# Designing a minibinder for a Fusarium LAGLIDADG endonuclease

How can a small helical protein cover a surface that mixes oily side chains with charged ones? This site on a LAGLIDADG endonuclease from Fusarium presents aromatic and aliphatic groups on its strands, along with arginines and polar loops. A binder has to fit the nonpolar shapes while leaving the polar groups either a partner or access to water.

The target sequence, which may be one domain of the protein: MTDFWQARVYDQRNLKGSHEDVHGYKCGNVGSSKFKVNSIHLRSKTFCYLYQKKDCKGSRIYVSRDVNDLHLDTVNSVLCVNNPN

The starting design, a 72-residue minibinder: NSYNDLSLAEQIAMMSEVLKNFERFLKRLTKAIKKEKSKKNRKKLKKEFAMYFAGYLALRKLKRDVRADLAQ

Backbone model:
């Protein structure tokens, strides 16, 4: 069985440390008290919204490319979309 | 900053174009499902359709949310 991932969030800057995958074309909850999102890697033709709260609620930030240092207080959920073009 | 390079209006326009691509892709999947003779392959195509359709609905809602932000 093959899983599809759209983006990876990392707990350190520069795409380092532990990571959590975002997949499924749906809201994915990320992070915990032990995992603070600090960088993100996107698959090609993918864009994402990073949300302050779980379940894609609250304030959100648009990203369309890798970000080595997000400078965000909290990221608790992510919604990613691949452009099928 | 480097990762927020689109205004809200530009994001809405981009999402409109992506939604058109989803619609076109979903139409192609519907045709492929109708033509597919293998039961196994047809089931795989239906799963793919369901995934992209859920993404399409999520993107429609996201566009509405960004429009609401722009209106404020």
């Amino acid at each position: 069985m093959t899983d599809f991932w759209q983006a990876r969030v990392y707990d350190q800057r520069n795409l380092k440390g532990s990571h959590e995958d975002v997949h499924g074309y749906k809201c994915g909850n990320v992070g915990s008290s032990k995992f603070k999102v600090n960088s993100i890697h996107l698959r090609s033709k993918t864009f994402c919204y990073l949300y302050q709260k779980k379940d894609c609620k609250g304030s959100r930030i648009y990203v369309s490319r890798d970000v080595n240092d997000l400078h965000l207080d909290t990221v608790n959920s992510v919604l990613c979309v691949n452009n099928p073009n | 900053n480097s990762y927020n390079d689109l205004s809200l209006a530009e994001q809405i326009a981009m999402m409109s174009e992506v939604l058109k691509n989803f619609e076109r892709f979903l139409k192609r999947l519907t045709k492929a499902i109708k033509k597919e003779k293998s039961k196994k392959n047809r089931k795989k195509l239906k799963k793919e359709f369901a995934m992209y359709f859920a993404g399409y609905l999520a993107l429609r809602k996201l566009k509405r949310d960004v429009r609401a932000d722009l209106a404020q």

The binder meets the target with an N-terminal loop and two helices. Each step makes one swap in the working design, meaning the best design so far. Every structure and every effect on binding described here is computed rather than measured.

1. What happens when D69→Y puts an aromatic ring near the end of the binder's second helix? The swap is expected to reduce affinity sharply. Binder D69 forms a salt bridge with R60 on a target strand, and tyrosine has no negative charge to offer. The variant cannot be placed reliably on the target, so the lost charge pair is only a likely cause. The aspartate stays.

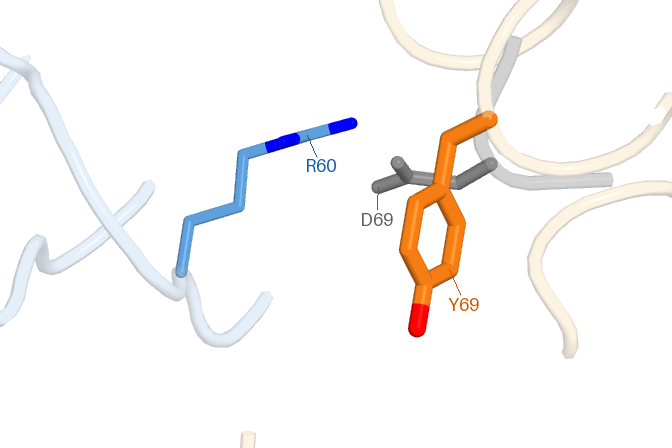
D69→Y near target R60, with the variant laid onto the earlier design's pose, the old side chain in gray, the new one in orange and the target in blue. In every panel, a dashed line is a polar contact in that particular model; only those that persist from model to model count as bonds in the text.

2. Does a longer acid on the same helix, D65→E, make a difference? The prediction is about level. Both residues hydrogen bond to target R60 through their backbone, an interaction that need not depend on side-chain length. The working design keeps D65.

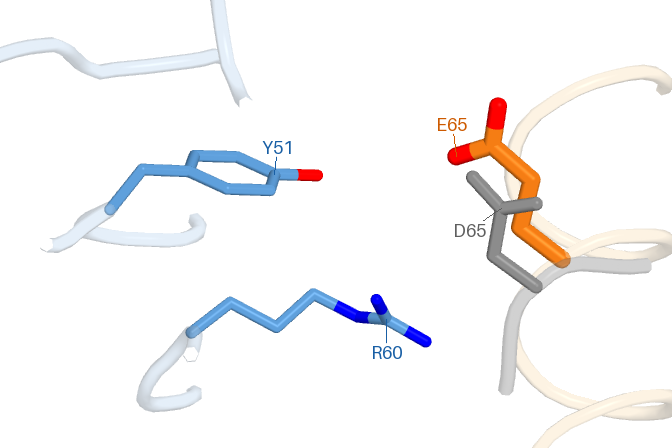
D65→E with target Y51 and R60.

3. How does the second helix respond to a shorter nonpolar side chain, L62→V? This variant comes out ahead in the prediction. Valine rests against target Y49 just as leucine does. Elsewhere, binder M15 now reaches Y49 and binder A58 meets target L79, although binder S2 loses its backbone hydrogen bond to target R65. The smaller residue may let the helices settle more closely onto the strands. V62 is carried forward.

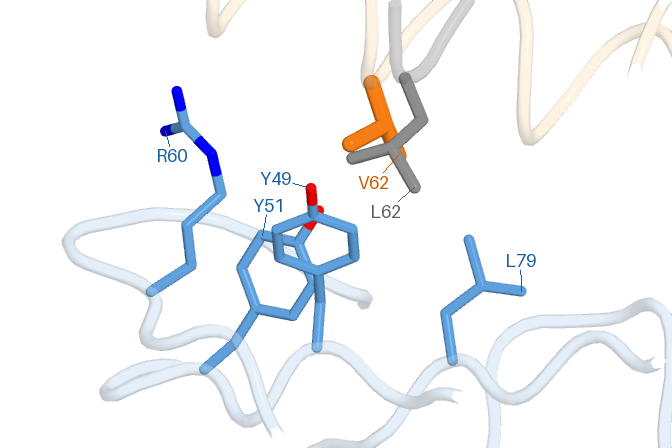
L62→V among target Y49, Y51, R60 and L79.

4. What follows from N21→Y, which trades an amide for a ring in the first helix? It is computed to be strongly unfavorable. Binder N21 hydrogen bonds to target N83 and lies against N83 and P84, whereas tyrosine keeps only the P84 contact. Binder V18 also leaves target F47, and binder F22 leaves target V81 and P84. New contacts from binder M15 and V66 apparently cannot make up for the missing bond and disturbed packing, and N21 remains.

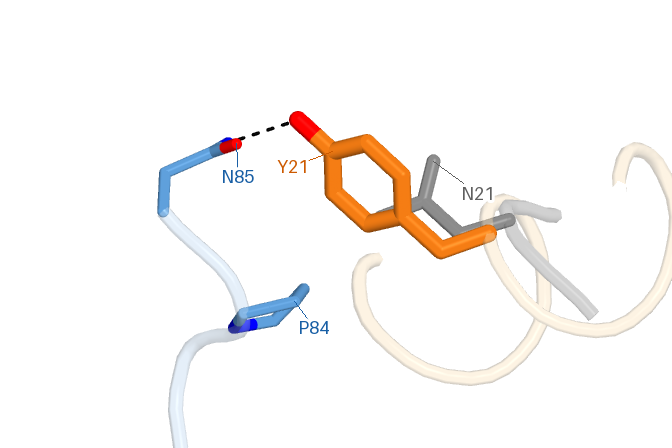
N21→Y beside target P84 and N85, with the old binder laid onto the new pose.

5. What does a long, charged side chain do in the second helix, with A54→R? The swap is expected to enhance affinity. Alanine only grazes target Y25, while arginine hydrogen bonds to the backbone of target G24 and lies along target K26. Binder M51 gains contact with G24 too. Arginine's reach and hydrogen-bond donors probably suit this loop, even beside a lysine of like charge. R54 joins V62 in the working design.

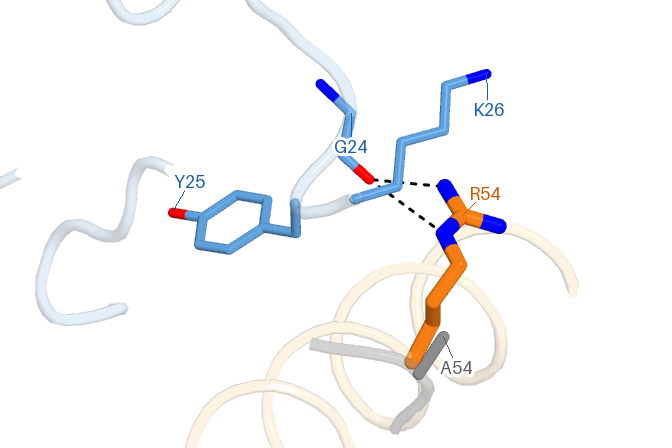
A54→R with target G24, Y25 and K26.

6. Does it matter if the binder's N-terminal loop gains a ring through L6→F? The variant comes out behind in the prediction. Phenylalanine keeps leucine's contact with target Y62 and adds target S64, and some new packing appears elsewhere. However, binder M14 loses Y62, binder F22 loses target V81, and binder R54 loses its hydrogen bond to target G24. Making room for the ring seems to cost more than it returns, so L6 stays.

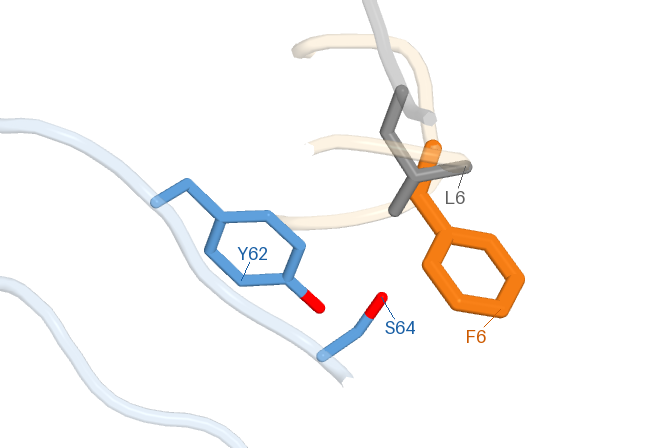
L6→F next to target Y62 and S64.

7. What is the effect of removing a charge from the first helix with K35→A? Predicted affinity is essentially unchanged. Neither lysine nor alanine makes lasting contact with the target, which probably explains the indifference. The swap is not kept.

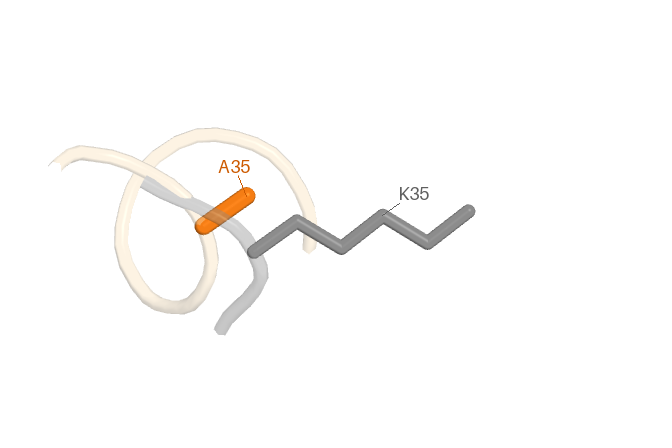
K35→A, with no target residue close enough to be drawn.

8. How about the binder's very first residue, with N1→S? The two designs are computed to be roughly equal. Asparagine merely brushes target I61, and serine has no steady partner, so little appears to be at stake. A hydrogen bond emerges between binder N21 and target N85 without evident benefit. N1 is retained.

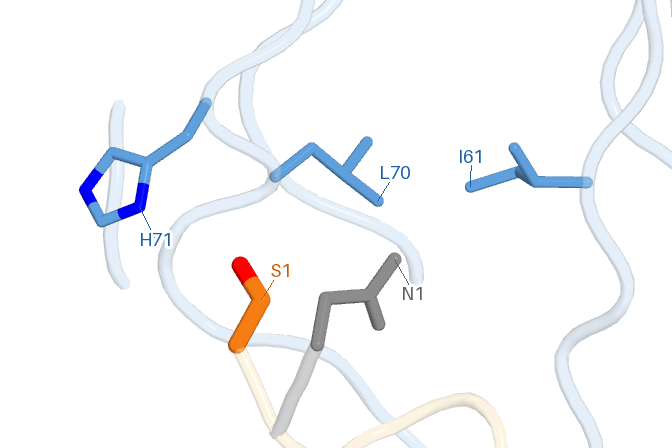
N1→S near target I61, L70 and H71.

9. What if its neighbor takes on a positive charge, S2→K? The prediction hardly moves. In the current working design, binder S2 again makes its backbone hydrogen bond to target R65. Lysine lacks that bond and only skims target H71, while binder Y3 gains a hydrogen bond to the backbone of target D69. These changes may offset each other, or both may be minor. S2 stays.

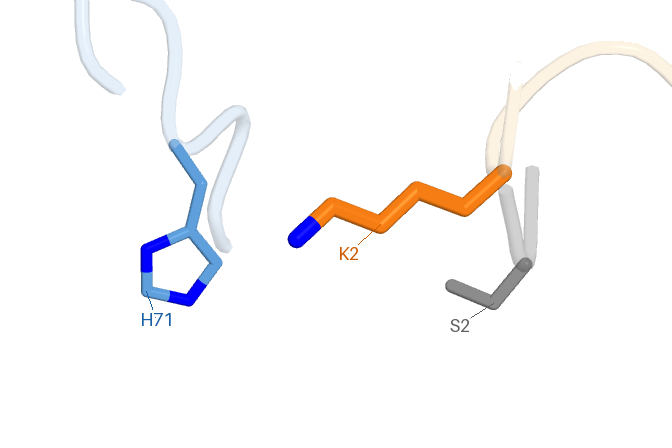
S2→K beside target H71.

10. How does tryptophan fare near the end of the second helix, in D69→W? It falls far behind in the prediction. The aspartate's salt bridge to target R60 is no longer possible, and the variant has no dependable pose in which to read new contacts. Together with step 1, this suggests that the position needs its charge, tolerates a large ring poorly, or both. Binder D69 is kept.

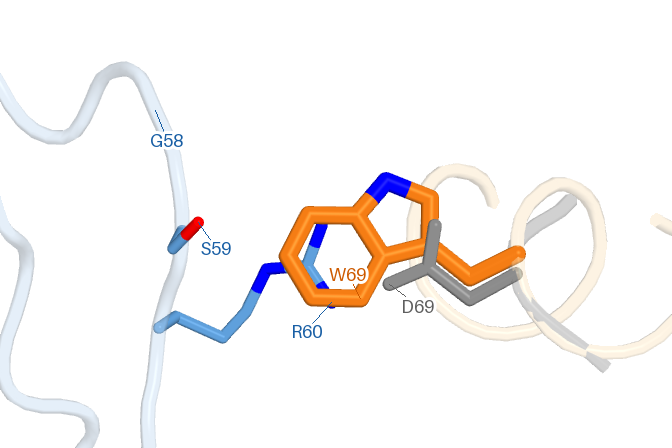
D69→W near target G58, S59 and R60, with the variant laid onto the earlier design's pose.

11. What comes of exchanging a ring for a branched chain in the first helix, F25→I? The swap is computed to be unfavorable. Binder F25 has no steady target contact in the working design, whereas isoleucine touches target P84. Meanwhile, binder M51 loses target G24. This trade does not clearly explain the result, and the working design keeps F25.

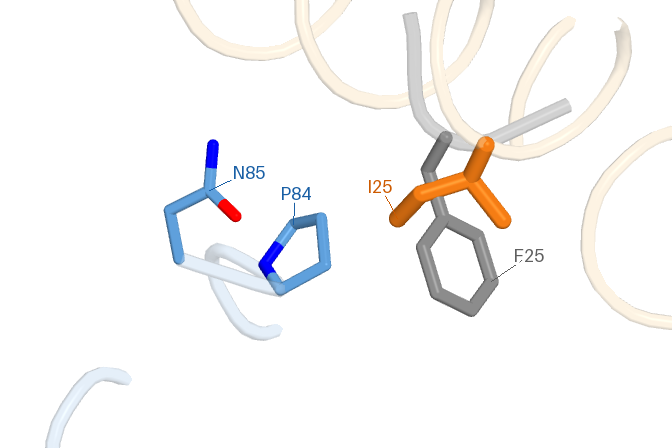
F25→I with target P84 and N85.

12. What happens when G55→R places another arginine right beside binder R54? It is expected to reduce affinity greatly. Glycine makes only glancing contact with target Y25, and arginine presses against that ring. Binder V66 gains target Y49, but binder V18 loses target F47 and binder F22 loses target V81 and P84, the same losses seen in step 4. The added bulk may wedge the binder away from this nonpolar patch. G55 remains.

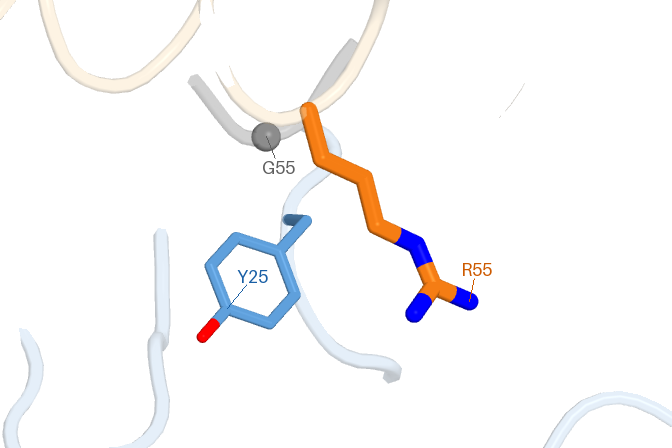
G55→R next to target Y25.

13. How much does neutralizing an acid in the binder's loop, D5→N, matter? The variant finishes about even in the prediction. Binder D5 forms a salt bridge with target R65, and asparagine finds no lasting contact. This charge pair seems to contribute little, perhaps because water competes well for both partners. The working design is unchanged.

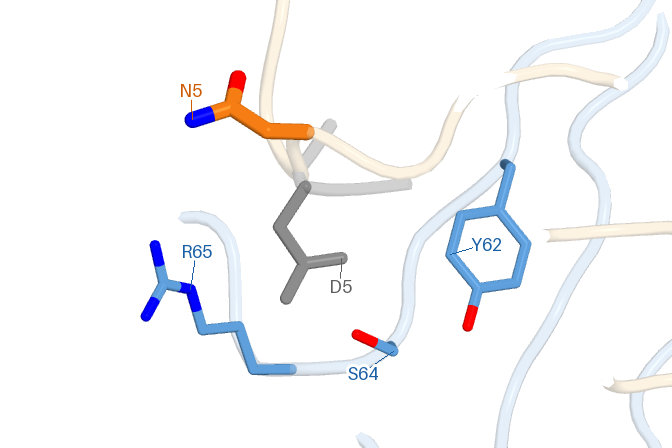
D5→N near target Y62, S64 and R65.

14. What does a flexible side chain do in place of a ring on the second helix, with Y52→M? The effect is computed to be about neutral. Methionine preserves tyrosine's contact with target Y25 and also reaches target P84. Nonpolar contact here apparently does not require an aromatic ring. With no clear gain, Y52 stays.

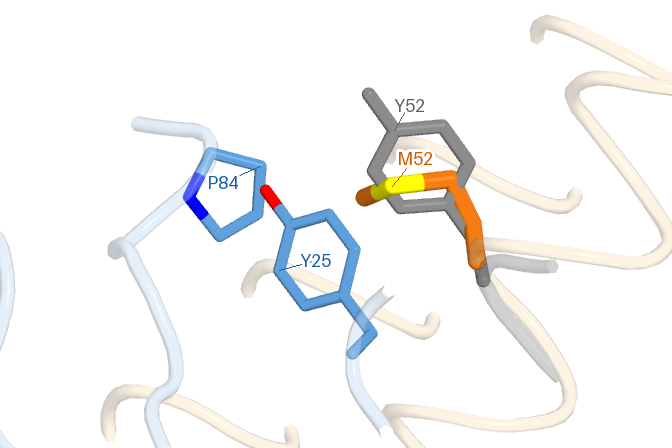
Y52→M with target Y25 and P84.

15. And if the tyrosine in the binder's loop becomes charged, through Y3→R? Affinity is expected to stay much the same. Binder Y3 nestles against target I61, V63, V67 and L70 and hydrogen bonds to the L70 backbone. Arginine retains that bond and the V67 contact while giving up the rest. The retained interactions may suffice, or this position may matter less than its broad contact suggests. The swap is not adopted.

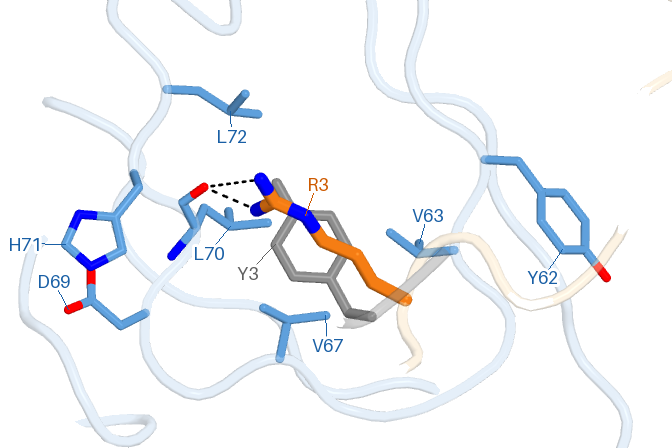
Y3→R among target Y62, V63, V67, D69, L70, H71 and L72.

16. How does D65→E behave now that the binder carries V62 and R54? Once more it is level in the prediction. Here aspartate scarcely reaches target R60, while glutamate forms a salt bridge with it and a hydrogen bond with target Y51. The cost of ordering a longer side chain and stripping away its water may cancel those gains. D65 stays.

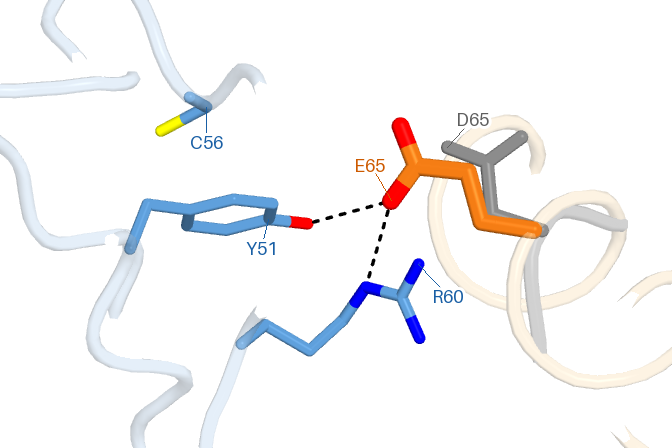
D65→E near target Y51, C56 and R60.

17. What results from Q11→V, which puts a short nonpolar residue in the first helix? The swap is computed to be highly unfavorable. Binder Q11 hydrogen bonds to target Y49 and lies against Y49 and Y62. Valine touches target F47 and Y62 but loses Y49, and the whole binder shifts. Binder L6 and M14 stop packing against Y62 and binder M15 moves from Y49 to F47, although Y62 gains a backbone hydrogen bond from L6 and contact with binder L8. Glutamine's length and amide probably help hold the helix in register, and Q11 is kept.

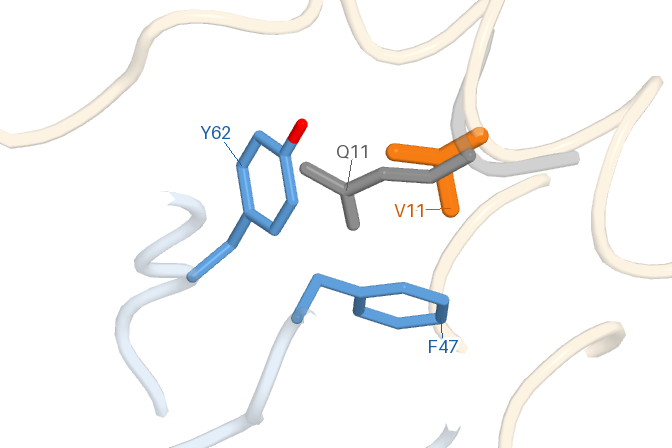
Q11→V with target F47 and Y62, with the old binder laid onto the new pose.

The best design overall carries L62→V and A54→R. It comes out far ahead of the starting design in the prediction, and its interface is modelled with confidence.

Its sequence: NSYNDLSLAEQIAMMSEVLKNFERFLKRLTKAIKKEKSKKNRKKLKKEFAMYFRGYLALRKVKRDVRADLAQ

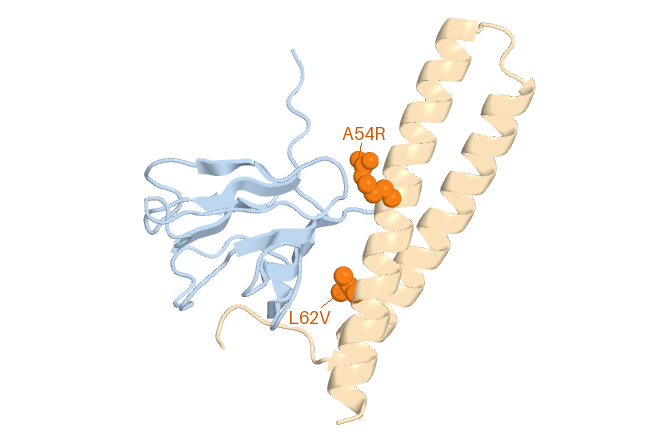
The whole final complex, with the target in pale blue, the binder in pale orange and the side chains changed by L62→V and A54→R as orange spheres.

So what does this target want from a binder? The predictions favor a close nonpolar fit across its strands. Binder L6, M14, M15, V18, F22, A58, L59 and V62 together cover target F47, Y49, Y62, L79 and V81, with valine preferred to leucine at position 62 and leucine to phenylalanine at position 6. Around this patch they favor particular polar partners: binder Q11 for target Y49, binder N21 for target N83, binder R54 for the backbone of target G24, and the acidic binder D69 for target R60.

The predictions argue against large rings at binder positions 21 and 69, valine at 11, isoleucine in place of F25, and a bulky arginine in place of G55. They are indifferent to the swaps tried at binder positions 1, 2, 3, 5, 35, 52 and 65, even when a salt bridge is made or broken. An added contact is therefore a poor guide by itself, and the favored designs extend the interface while keeping both the central packing and those polar partners in place.